User: I have a nanobody designed against a bacterial secondary thiamine-phosphate synthase enzyme.

The starting design: QVQLVESGGGLVQAGGSLRLSCAASGSILRILEMGWYRQAPGKQRELVAVITSDGSTYYADSVEGRSTISSDNAKNTVYLQLSSLKPEDTAVYYCNAAALVRGGPPLLRLYWGQGTQVTVSS

The target: MRLIRAELELHTHEAFEVQDVTAAVLRQVERAGLRDGLVHIASRHTTAAVVINEYEPNLLEDLGRWLRDIVPAGGWKHDALARSLPGEPENTRAHLAAMLLGPSQTVAVSGGALALGTWQRLLFVELDGPRRRSLALTLWGEFARGAEKEG

Co-folded model of the target and the binder:
């Protein structure tokens, strides 16, 4: 059993945005030579999330609407930091939405493939964009012989 | 099982253009992404361009402004138009797909074509 760390860099362009990172994660699994094990995908940002669901435009719009309905604008004590510091955004809604959705996911790897259901995608959810973001990947398990030599 | 067949490679003079095609066939349930990689002699395989099933594209810096990737989703086919070709574009070009196959556990895999040679003469 070995552990390899990797990182994906992302640019987001809207305040709320969902990017499908499934293929990018699969490319990292293949590059590292992970055959059987787990990949952990984590945001280290307090205003973004990682979820697994369908990548379908109407569902993604419904997600945005649902989050706005659950976490209403205004009245949040955390926004006091923005009012006391020039240039700080009032983004408590993004923090709360990120807490609801969660910062990370784990996917099994079998024979070098991601074990995802037919409609499942790894989704990065931007809640306070546009921003430069990153995902930390931890790959753990059995690797192909010689994979460490390319490392 | 997925099979990728590239076509459109060949010999071309510097400043010229080529259009590469790649058709995916087999027991395909879904294709999430298709793309092109290349490998010059003595170099590592590098990404050239990708297109996702929603039409989003990404290009490597080395071909930005000189290439266009497109797809015909009805035919499971991806195209790469290369223009203003330079001798350093000489490489074997590989088609790639991230896909799910029918009739088994849902395992997302990368599939690769055999490659097509592109040679750019000065």
């Amino acid at each position: 059993m070995r552990l390899i760390r990797a990182e994906l860099e992302l640019h987001t362009h809207e305040a709320f945005e969902v990017q499908d990172v499934t293929a990018a994660v699969l490319r990292q699994v293949e590059r590292a030579g992970l055959r059987d094990g787990l990949v952990h995908i984590a945001s280290r940002h307090t205003t973004a999330a990682v979820v697994i669901n369908e990548y379908e435009p109407n569902l993604l719009e419904d997600l945005g609407r649902w989050l706005r309905d659950i976490v209403p604008a205004g009245g949040w004590k955390h926004d006091a930091l923005a009012r006391s510091l020039p240039g700080e955004p009032e983004n408590t809604r993004a923090h709360l939405a990120a807490m609801l959705l969660g910062p990370s996911q784990t996917v099994a790897v079998s024979g070098g493939a991601l074990a995802l259901g037919t409609w499942q995608r790894l989704l990065f959810v931007e809640l306070d964009g546009p921003r430069r973001r990153s995902l930390a990947l931890t790959l753990w398990g059995e690797f192909a012989r010689g994979a460490e030599k390319e490392g | 099982q997925v099979q990728l067949v590239e076509s459109g490679g060949g010999l071309v003079q510097a400043g010229g253009s080529l259009r590469l095609s790649c058709a995916a066939s087999g027991s395909i349930l879904r294709i999430l992404e298709m793309g092109w990689y290349r490998q010059a002699p003595g170099k590592q395989r590098e990404l050239v361009a990708v297109i996702t099933s929603d039409g989003s594209t990404y290009y490597a810096d080395s071909v930005e402004g000189r290439s266009t990737i497109s797809s015909d989703n009805a035919k499971n086919t991806v195209y790469l138009q290369l223009s203003s070709l330079k001798p350093e574009d000489t490489a074997v070009y590989y088609c790639n797909a991230a896909a799910l196959v029918r009739g088994g556990p849902p395992l997302l895999r990368l599939y690769w074509g055999q490659g097509t040679q592109v040679t750019v003469s000065s």

How does it sit?

Model: Its CDR3 runs along target residues 111 to 118 and reaches the helix carrying Leu26, Arg27 and Glu30. CDR1 meets that helix and target Trp119 and Arg121, while CDR2 touches target Tyr55. Numbering is sequential along each chain, not an antibody scheme. Every structure and effect on binding here is computed, not measured.

User: Binder Glu33 touches target Ala23 and forms a salt bridge with Arg27; binder Asp54 hydrogen-bonds to target Tyr55. Tell me if p.Glu33Tyr with p.Asp54Pro compromises binding.

Model: Yes, predicted binding is severely compromised, and no reliable pose emerges. Removing both carboxylates probably costs those polar contacts, though neither mutation can be blamed alone.

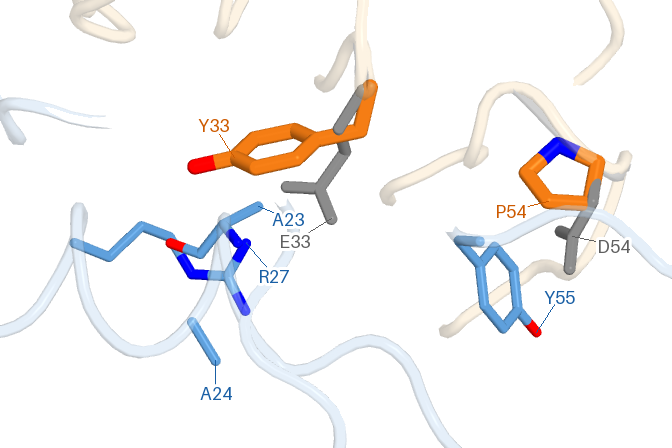
Mutations p.Glu33Tyr and p.Asp54Pro on the earlier pose, with old side chains gray, new ones orange, and target residues including Arg27 and Tyr55 blue. Throughout, dashed lines are the polar contacts of just the one model drawn; the discussion ignores those that don't recur across predictions.

User: Binder Pro106 rests on target Leu116 and Gly117, and binder Leu110 on target Leu26, Arg27 and Glu30. Should I expect p.Pro106Glu with p.Leu110Ser to leave binding intact, or change it?

Model: Expect a change for the better; this design becomes the incumbent, the base for further mutations. Glu106 hydrogen-bonds to the backbone and side chain of target Thr118, while Ser110 only grazes the helix. The new bonds may outweigh the lost packing, but the two effects are not separated.

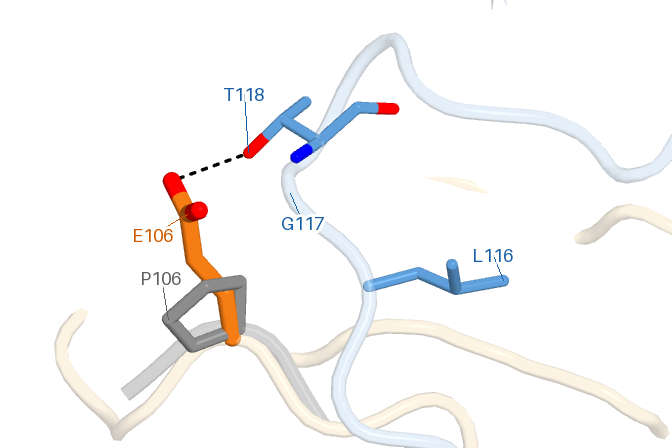
Mutation p.Pro106Glu beside target Leu116, Gly117 and Thr118.

User: In CDR3, Arg109 hydrogen-bonds to the target's Gly111 backbone and lies against its Ala113. Is p.Arg109Gly an upgrade over the incumbent?

Model: No, it's a large predicted downgrade, with no dependable placement. Glycine removes the side chain and may also loosen the loop.

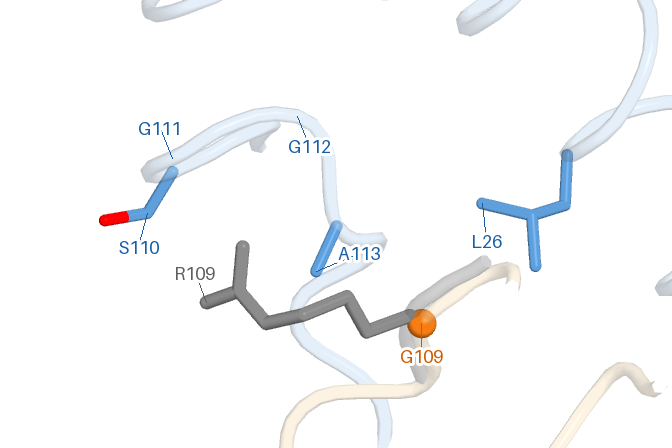
Mutation p.Arg109Gly near target Gly111 and Ala113.

User: Ser53 in CDR2 has no stable target contact. Suppose p.Ser53Asp is introduced. What happens to binding?

Model: It is predicted to improve, making this the incumbent. Asp53 forms a salt bridge with target Arg121, and binder Asp54 now packs against target Tyr55. The attraction apparently outweighs repulsion from nearby target Asp20.

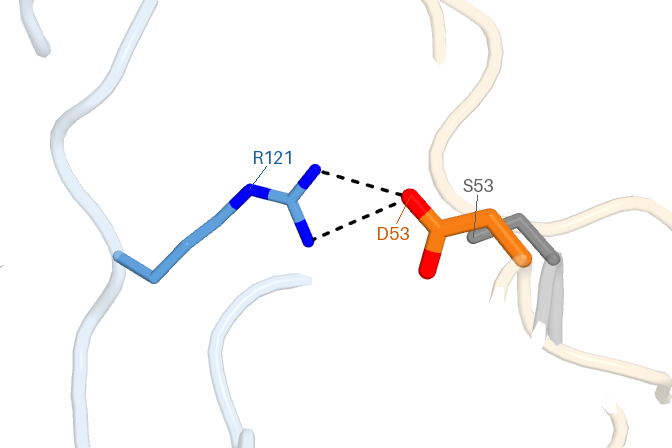
Mutation p.Ser53Asp with target Arg121.

User: Back in CDR1, Glu33 contacts target Ala23 and Arg27. If we introduce p.Glu33Trp, should we expect improvement?

Model: No, expect a steep decline. The nanobody adopts a different pose, with Trp33 just brushing target Tyr55. A bulky neutral ring cannot replace the salt bridge and may not fit against the helix.

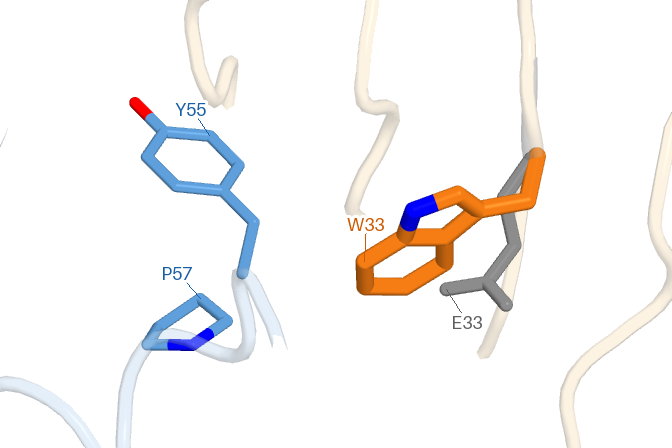
Mutation p.Glu33Trp near target Tyr55 and Pro57, with the old binder laid onto the new pose.

User: Leu100 in CDR3 leans on target Thr118. Tell me if p.Leu100Ala compromises binding.

Model: Yes, heavily, in the prediction. Ala100 makes no lasting contact, and binder Asp54 loses its hold on target Tyr55. Leucine's reach may help seat the wider interface.

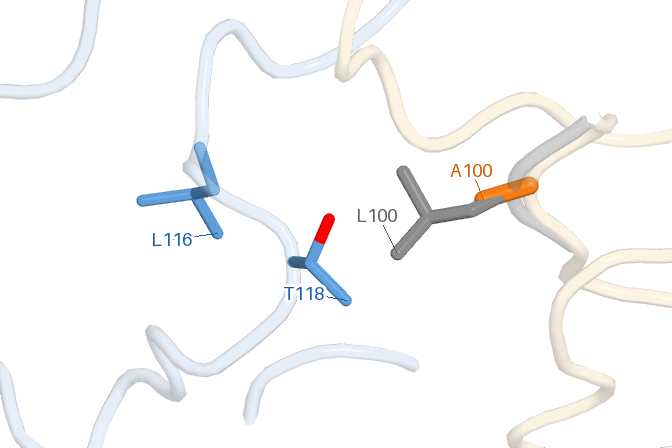
Mutation p.Leu100Ala near target Leu116 and Thr118.

User: Leu108 in CDR3 nestles against target Leu26 and Leu114, sharing a backbone hydrogen bond with the latter. Should I expect p.Leu108Pro to leave binding intact, or change it?

Model: Expect a change much for the worse, with no convincing pose. Proline lacks an amide hydrogen and restricts the backbone, so it probably disrupts pairing with the target strand.

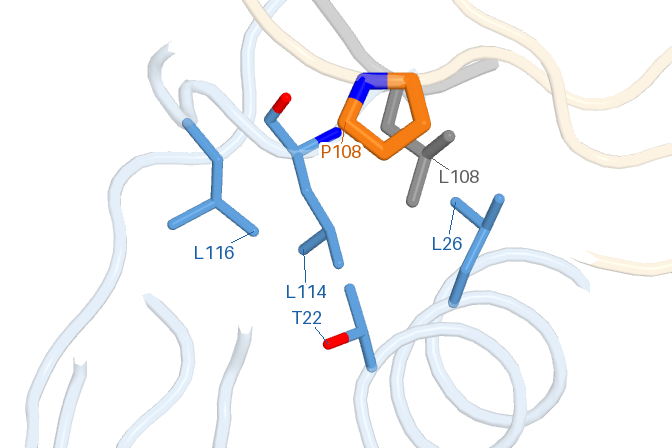
Mutation p.Leu108Pro on the earlier pose, near target Leu26 and Leu114.

User: Binder Leu107 covers target Ala113 and Ala115, while binder Arg109 contacts target Gly111 and Ala113. Is p.Leu107Phe with p.Arg109Ser an upgrade?

Model: No, it's a major predicted downgrade, and the placement is uncertain. Losing arginine could be enough, given the glycine result, so phenylalanine's own effect is unknown.

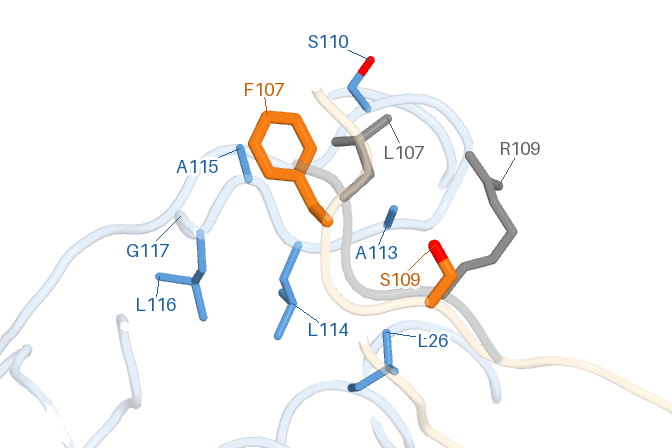
Mutations p.Leu107Phe and p.Arg109Ser along target Ala113, Leu114 and Ala115.

User: Suppose p.Arg109Asn alone replaces that arginine, with its bond to target Gly111 and packing on Ala113. What happens?

Model: Predicted binding weakens sharply. Asn109 still touches target Ala113 but loses the hydrogen bond, and binder Leu29 loses a contact with target Thr118. Asparagine is polar but probably too short to reach that backbone.

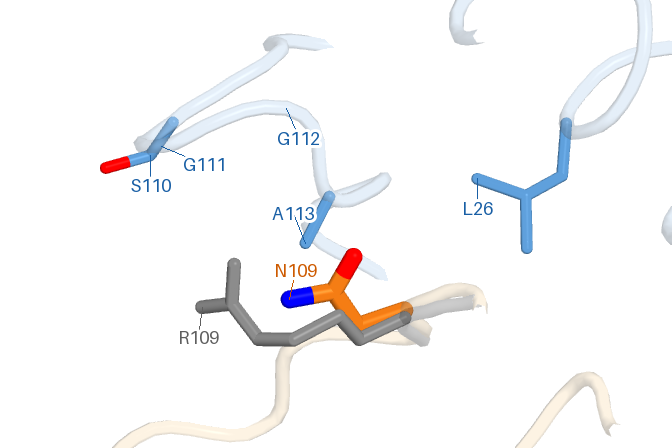
Mutation p.Arg109Asn near target Gly111 and Ala113.

User: Thr52 in CDR2 has no steady partner, while binder Glu106 hydrogen-bonds to target Thr118 and, backbone to backbone, Leu116. If we introduce p.Thr52Tyr with p.Glu106Val, should we expect improvement?

Model: No, expect a large decline, without a trustworthy pose. Valine cannot make glutamate's side-chain hydrogen bonds, and tyrosine might crowd CDR2; either could be responsible.

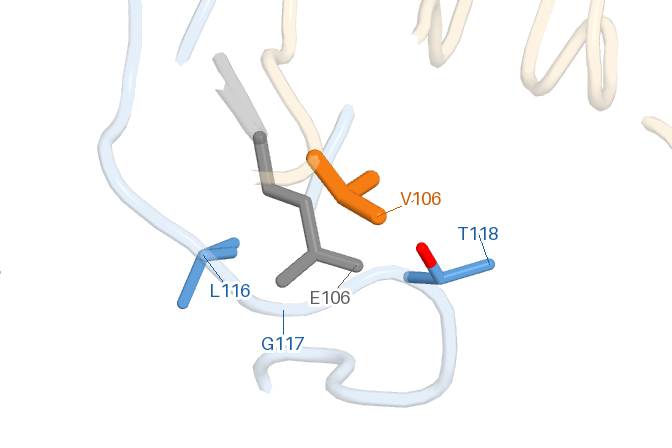
Mutation p.Glu106Val on the earlier pose, beside target Leu116, Gly117 and Thr118.

User: Binder Leu29 in CDR1 and Leu100 both press on target Thr118. Tell me if p.Leu29Ser with p.Leu100Ser compromises binding.

Model: Yes, modelled binding is compromised. Ser29 hardly reaches that threonine, and Ser100 has no consistent contact. Small polar side chains presumably cannot replace the leucines' nonpolar packing.

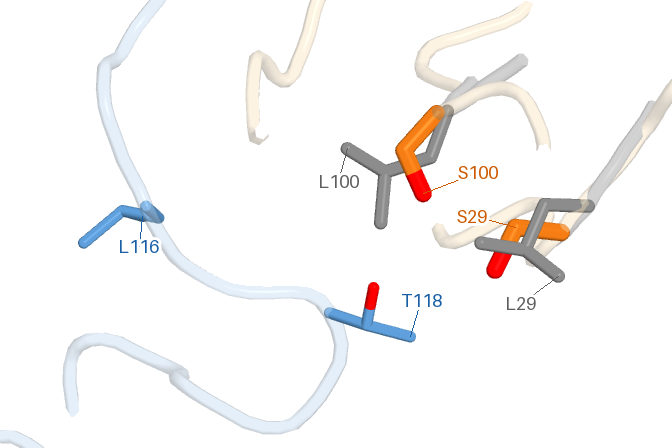
Mutations p.Leu29Ser and p.Leu100Ser near target Leu116 and Thr118.

User: Leu32 in CDR1 sits against target Thr22 and Arg121. Should I expect p.Leu32Ile to leave binding intact, or change it?

Model: The predicted change is for the better, and this becomes the incumbent. Ile32 keeps both partners and adds target Ala23. Branching nearer the backbone may suit this patch, though such similar contacts do not fully explain the gain.

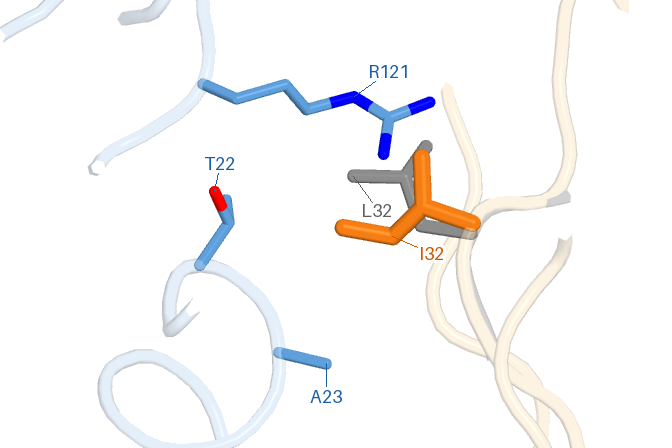
Mutation p.Leu32Ile with target Thr22, Ala23 and Arg121.

User: Binder Asp53 pairs with target Arg121 but lies near target Asp20. Is p.Asp53Thr an upgrade?

Model: No, it's a predicted downgrade. Thr53 finds no regular partner, and binder Asp54 stops packing against target Tyr55. With serine and threonine both behind aspartate, the negative charge seems to be what helps.

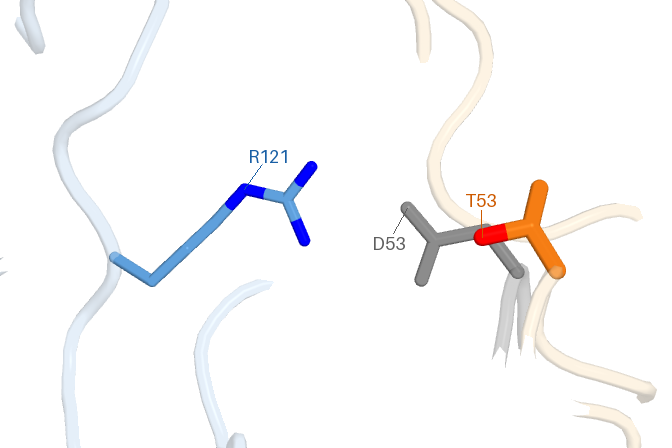
Mutation p.Asp53Thr with target Arg121.

User: Binder Ile32 touches target Thr22, Ala23 and Arg121; binder Asp54 bonds to and rests on target Tyr55. Suppose p.Ile32Pro and p.Asp54Glu are introduced. What happens?

Model: Binding is predicted to weaken greatly. Pro32 retains only target Arg121, and Glu54 touches the tyrosine without a hydrogen bond. New bonds from binder Arg30 to the target Thr118 backbone and binder Tyr37 to target Arg27 apparently cannot compensate. Either mutation could drive the loss.

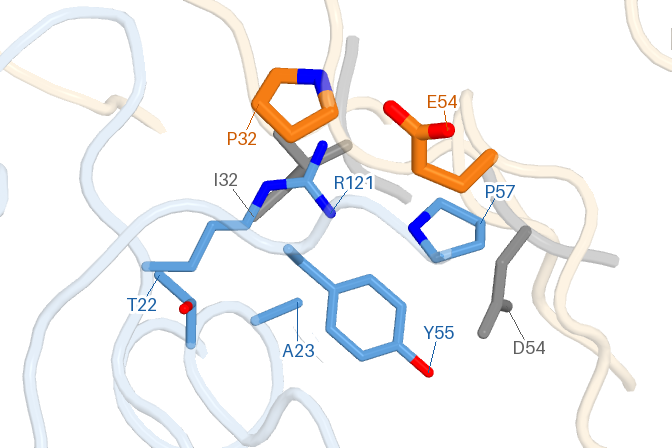
Mutations p.Ile32Pro and p.Asp54Glu near target Thr22, Ala23, Tyr55 and Arg121.

User: Binder Glu33 still meets target Ala23 and Arg27. If we introduce p.Glu33Asp, should we expect improvement?

Model: No, expect a decline. Asp33 keeps the salt bridge but loses target Ala23, although binder Tyr37 and Ser110 gain helix contacts. Glutamate's length therefore seems to matter alongside its charge.

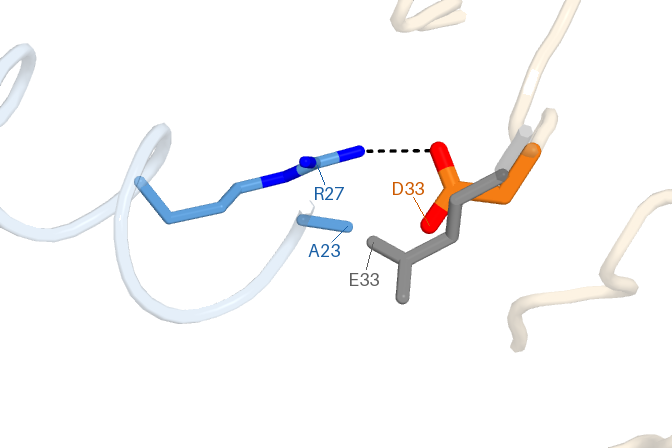
Mutation p.Glu33Asp beside target Ala23 and Arg27.

User: Binder Ile32 contacts target Thr22, Ala23 and Arg121, and binder Leu108 contacts target Leu26 and Leu114. Should I expect p.Ile32Leu with p.Leu108Phe to leave binding intact, or change it?

Model: Expect it to stay about intact, so the incumbent remains. Leu32 keeps the same partners as isoleucine. Phe108 preserves the backbone bond to target Leu114 but packs against target Leu116, while binder Trp112 loses target Glu30 and binder Ser110 gains a backbone bond to it. Gains and losses may roughly cancel.

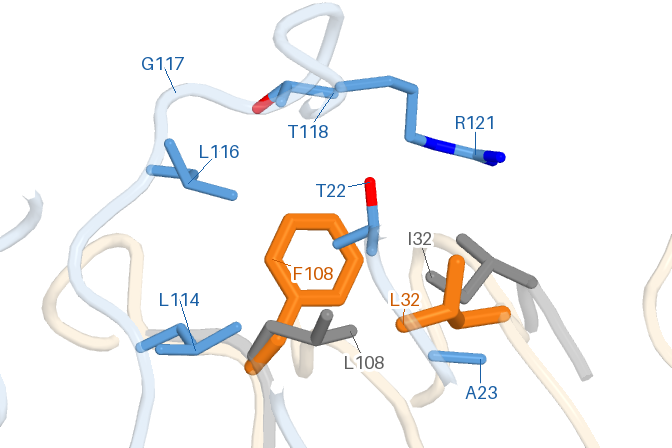
Mutations p.Ile32Leu and p.Leu108Phe near target Thr22, Ala23, Leu114 and Leu116.

User: Starting from those same incumbent contacts, including binder Leu108 against target Leu26 and Leu114, is p.Ile32Leu with p.Leu108Lys an upgrade?

Model: No, it's a severe predicted downgrade, with no credible pose. Only position 108 differs from the previous design, which implicates lysine, probably because burying its charge among leucines is costly.

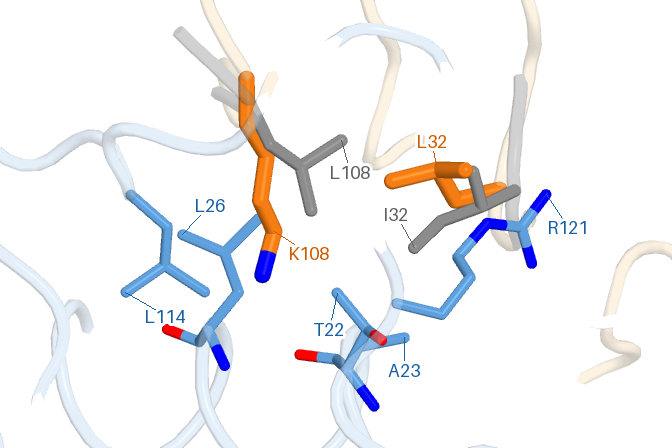
Mutations p.Ile32Leu and p.Leu108Lys on the earlier pose, near target Thr22, Leu26 and Leu114.

User: Which design is best overall?

Model: The incumbent carrying p.Leu32Ile, p.Ser53Asp, p.Pro106Glu and p.Leu110Ser. Its predicted binding is far better than the starting design's, and its interface is confidently modelled.

Its sequence: QVQLVESGGGLVQAGGSLRLSCAASGSILRIIEMGWYRQAPGKQRELVAVITDDGSTYYADSVEGRSTISSDNAKNTVYLQLSSLKPEDTAVYYCNAAALVRGGPELLRSYWGQGTQVTVSS

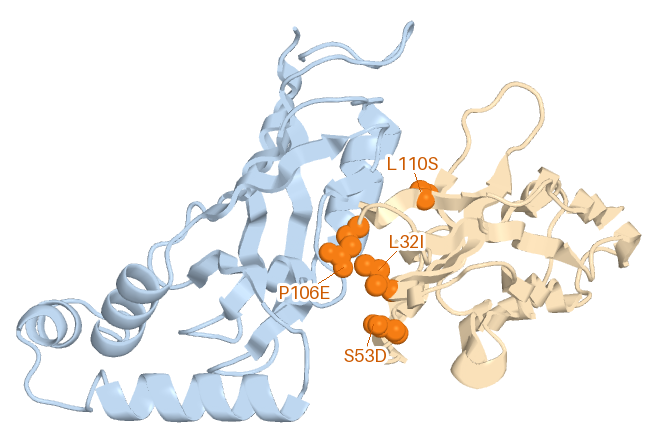
The final complex, with the target pale blue, the binder pale orange and side chains that differ from the start as orange spheres.

User: What does this target want from a binder?

Model: The predictions favor a CDR3 that pairs with the target strand at Leu114. That calls for a hydrophobic residue at binder position 108, flanked by Leu107 and by Arg109, which reaches the target Gly111 backbone. Around target Thr118, they favor leucines at binder positions 29 and 100 and glutamate at 106, though the evidence for 29 and 106 comes only from paired mutations.

They also favor acids facing the target's arginines: binder Glu33 for Arg27 and binder Asp53 for Arg121. Binder Ile32 supplies packing at the helix, and binder Asp54 a hydrogen bond to target Tyr55. They argue against proline or lysine at binder position 108, shorter side chains at 100 or 109, aromatic or shortened ones at 33, and removing the charge at 53.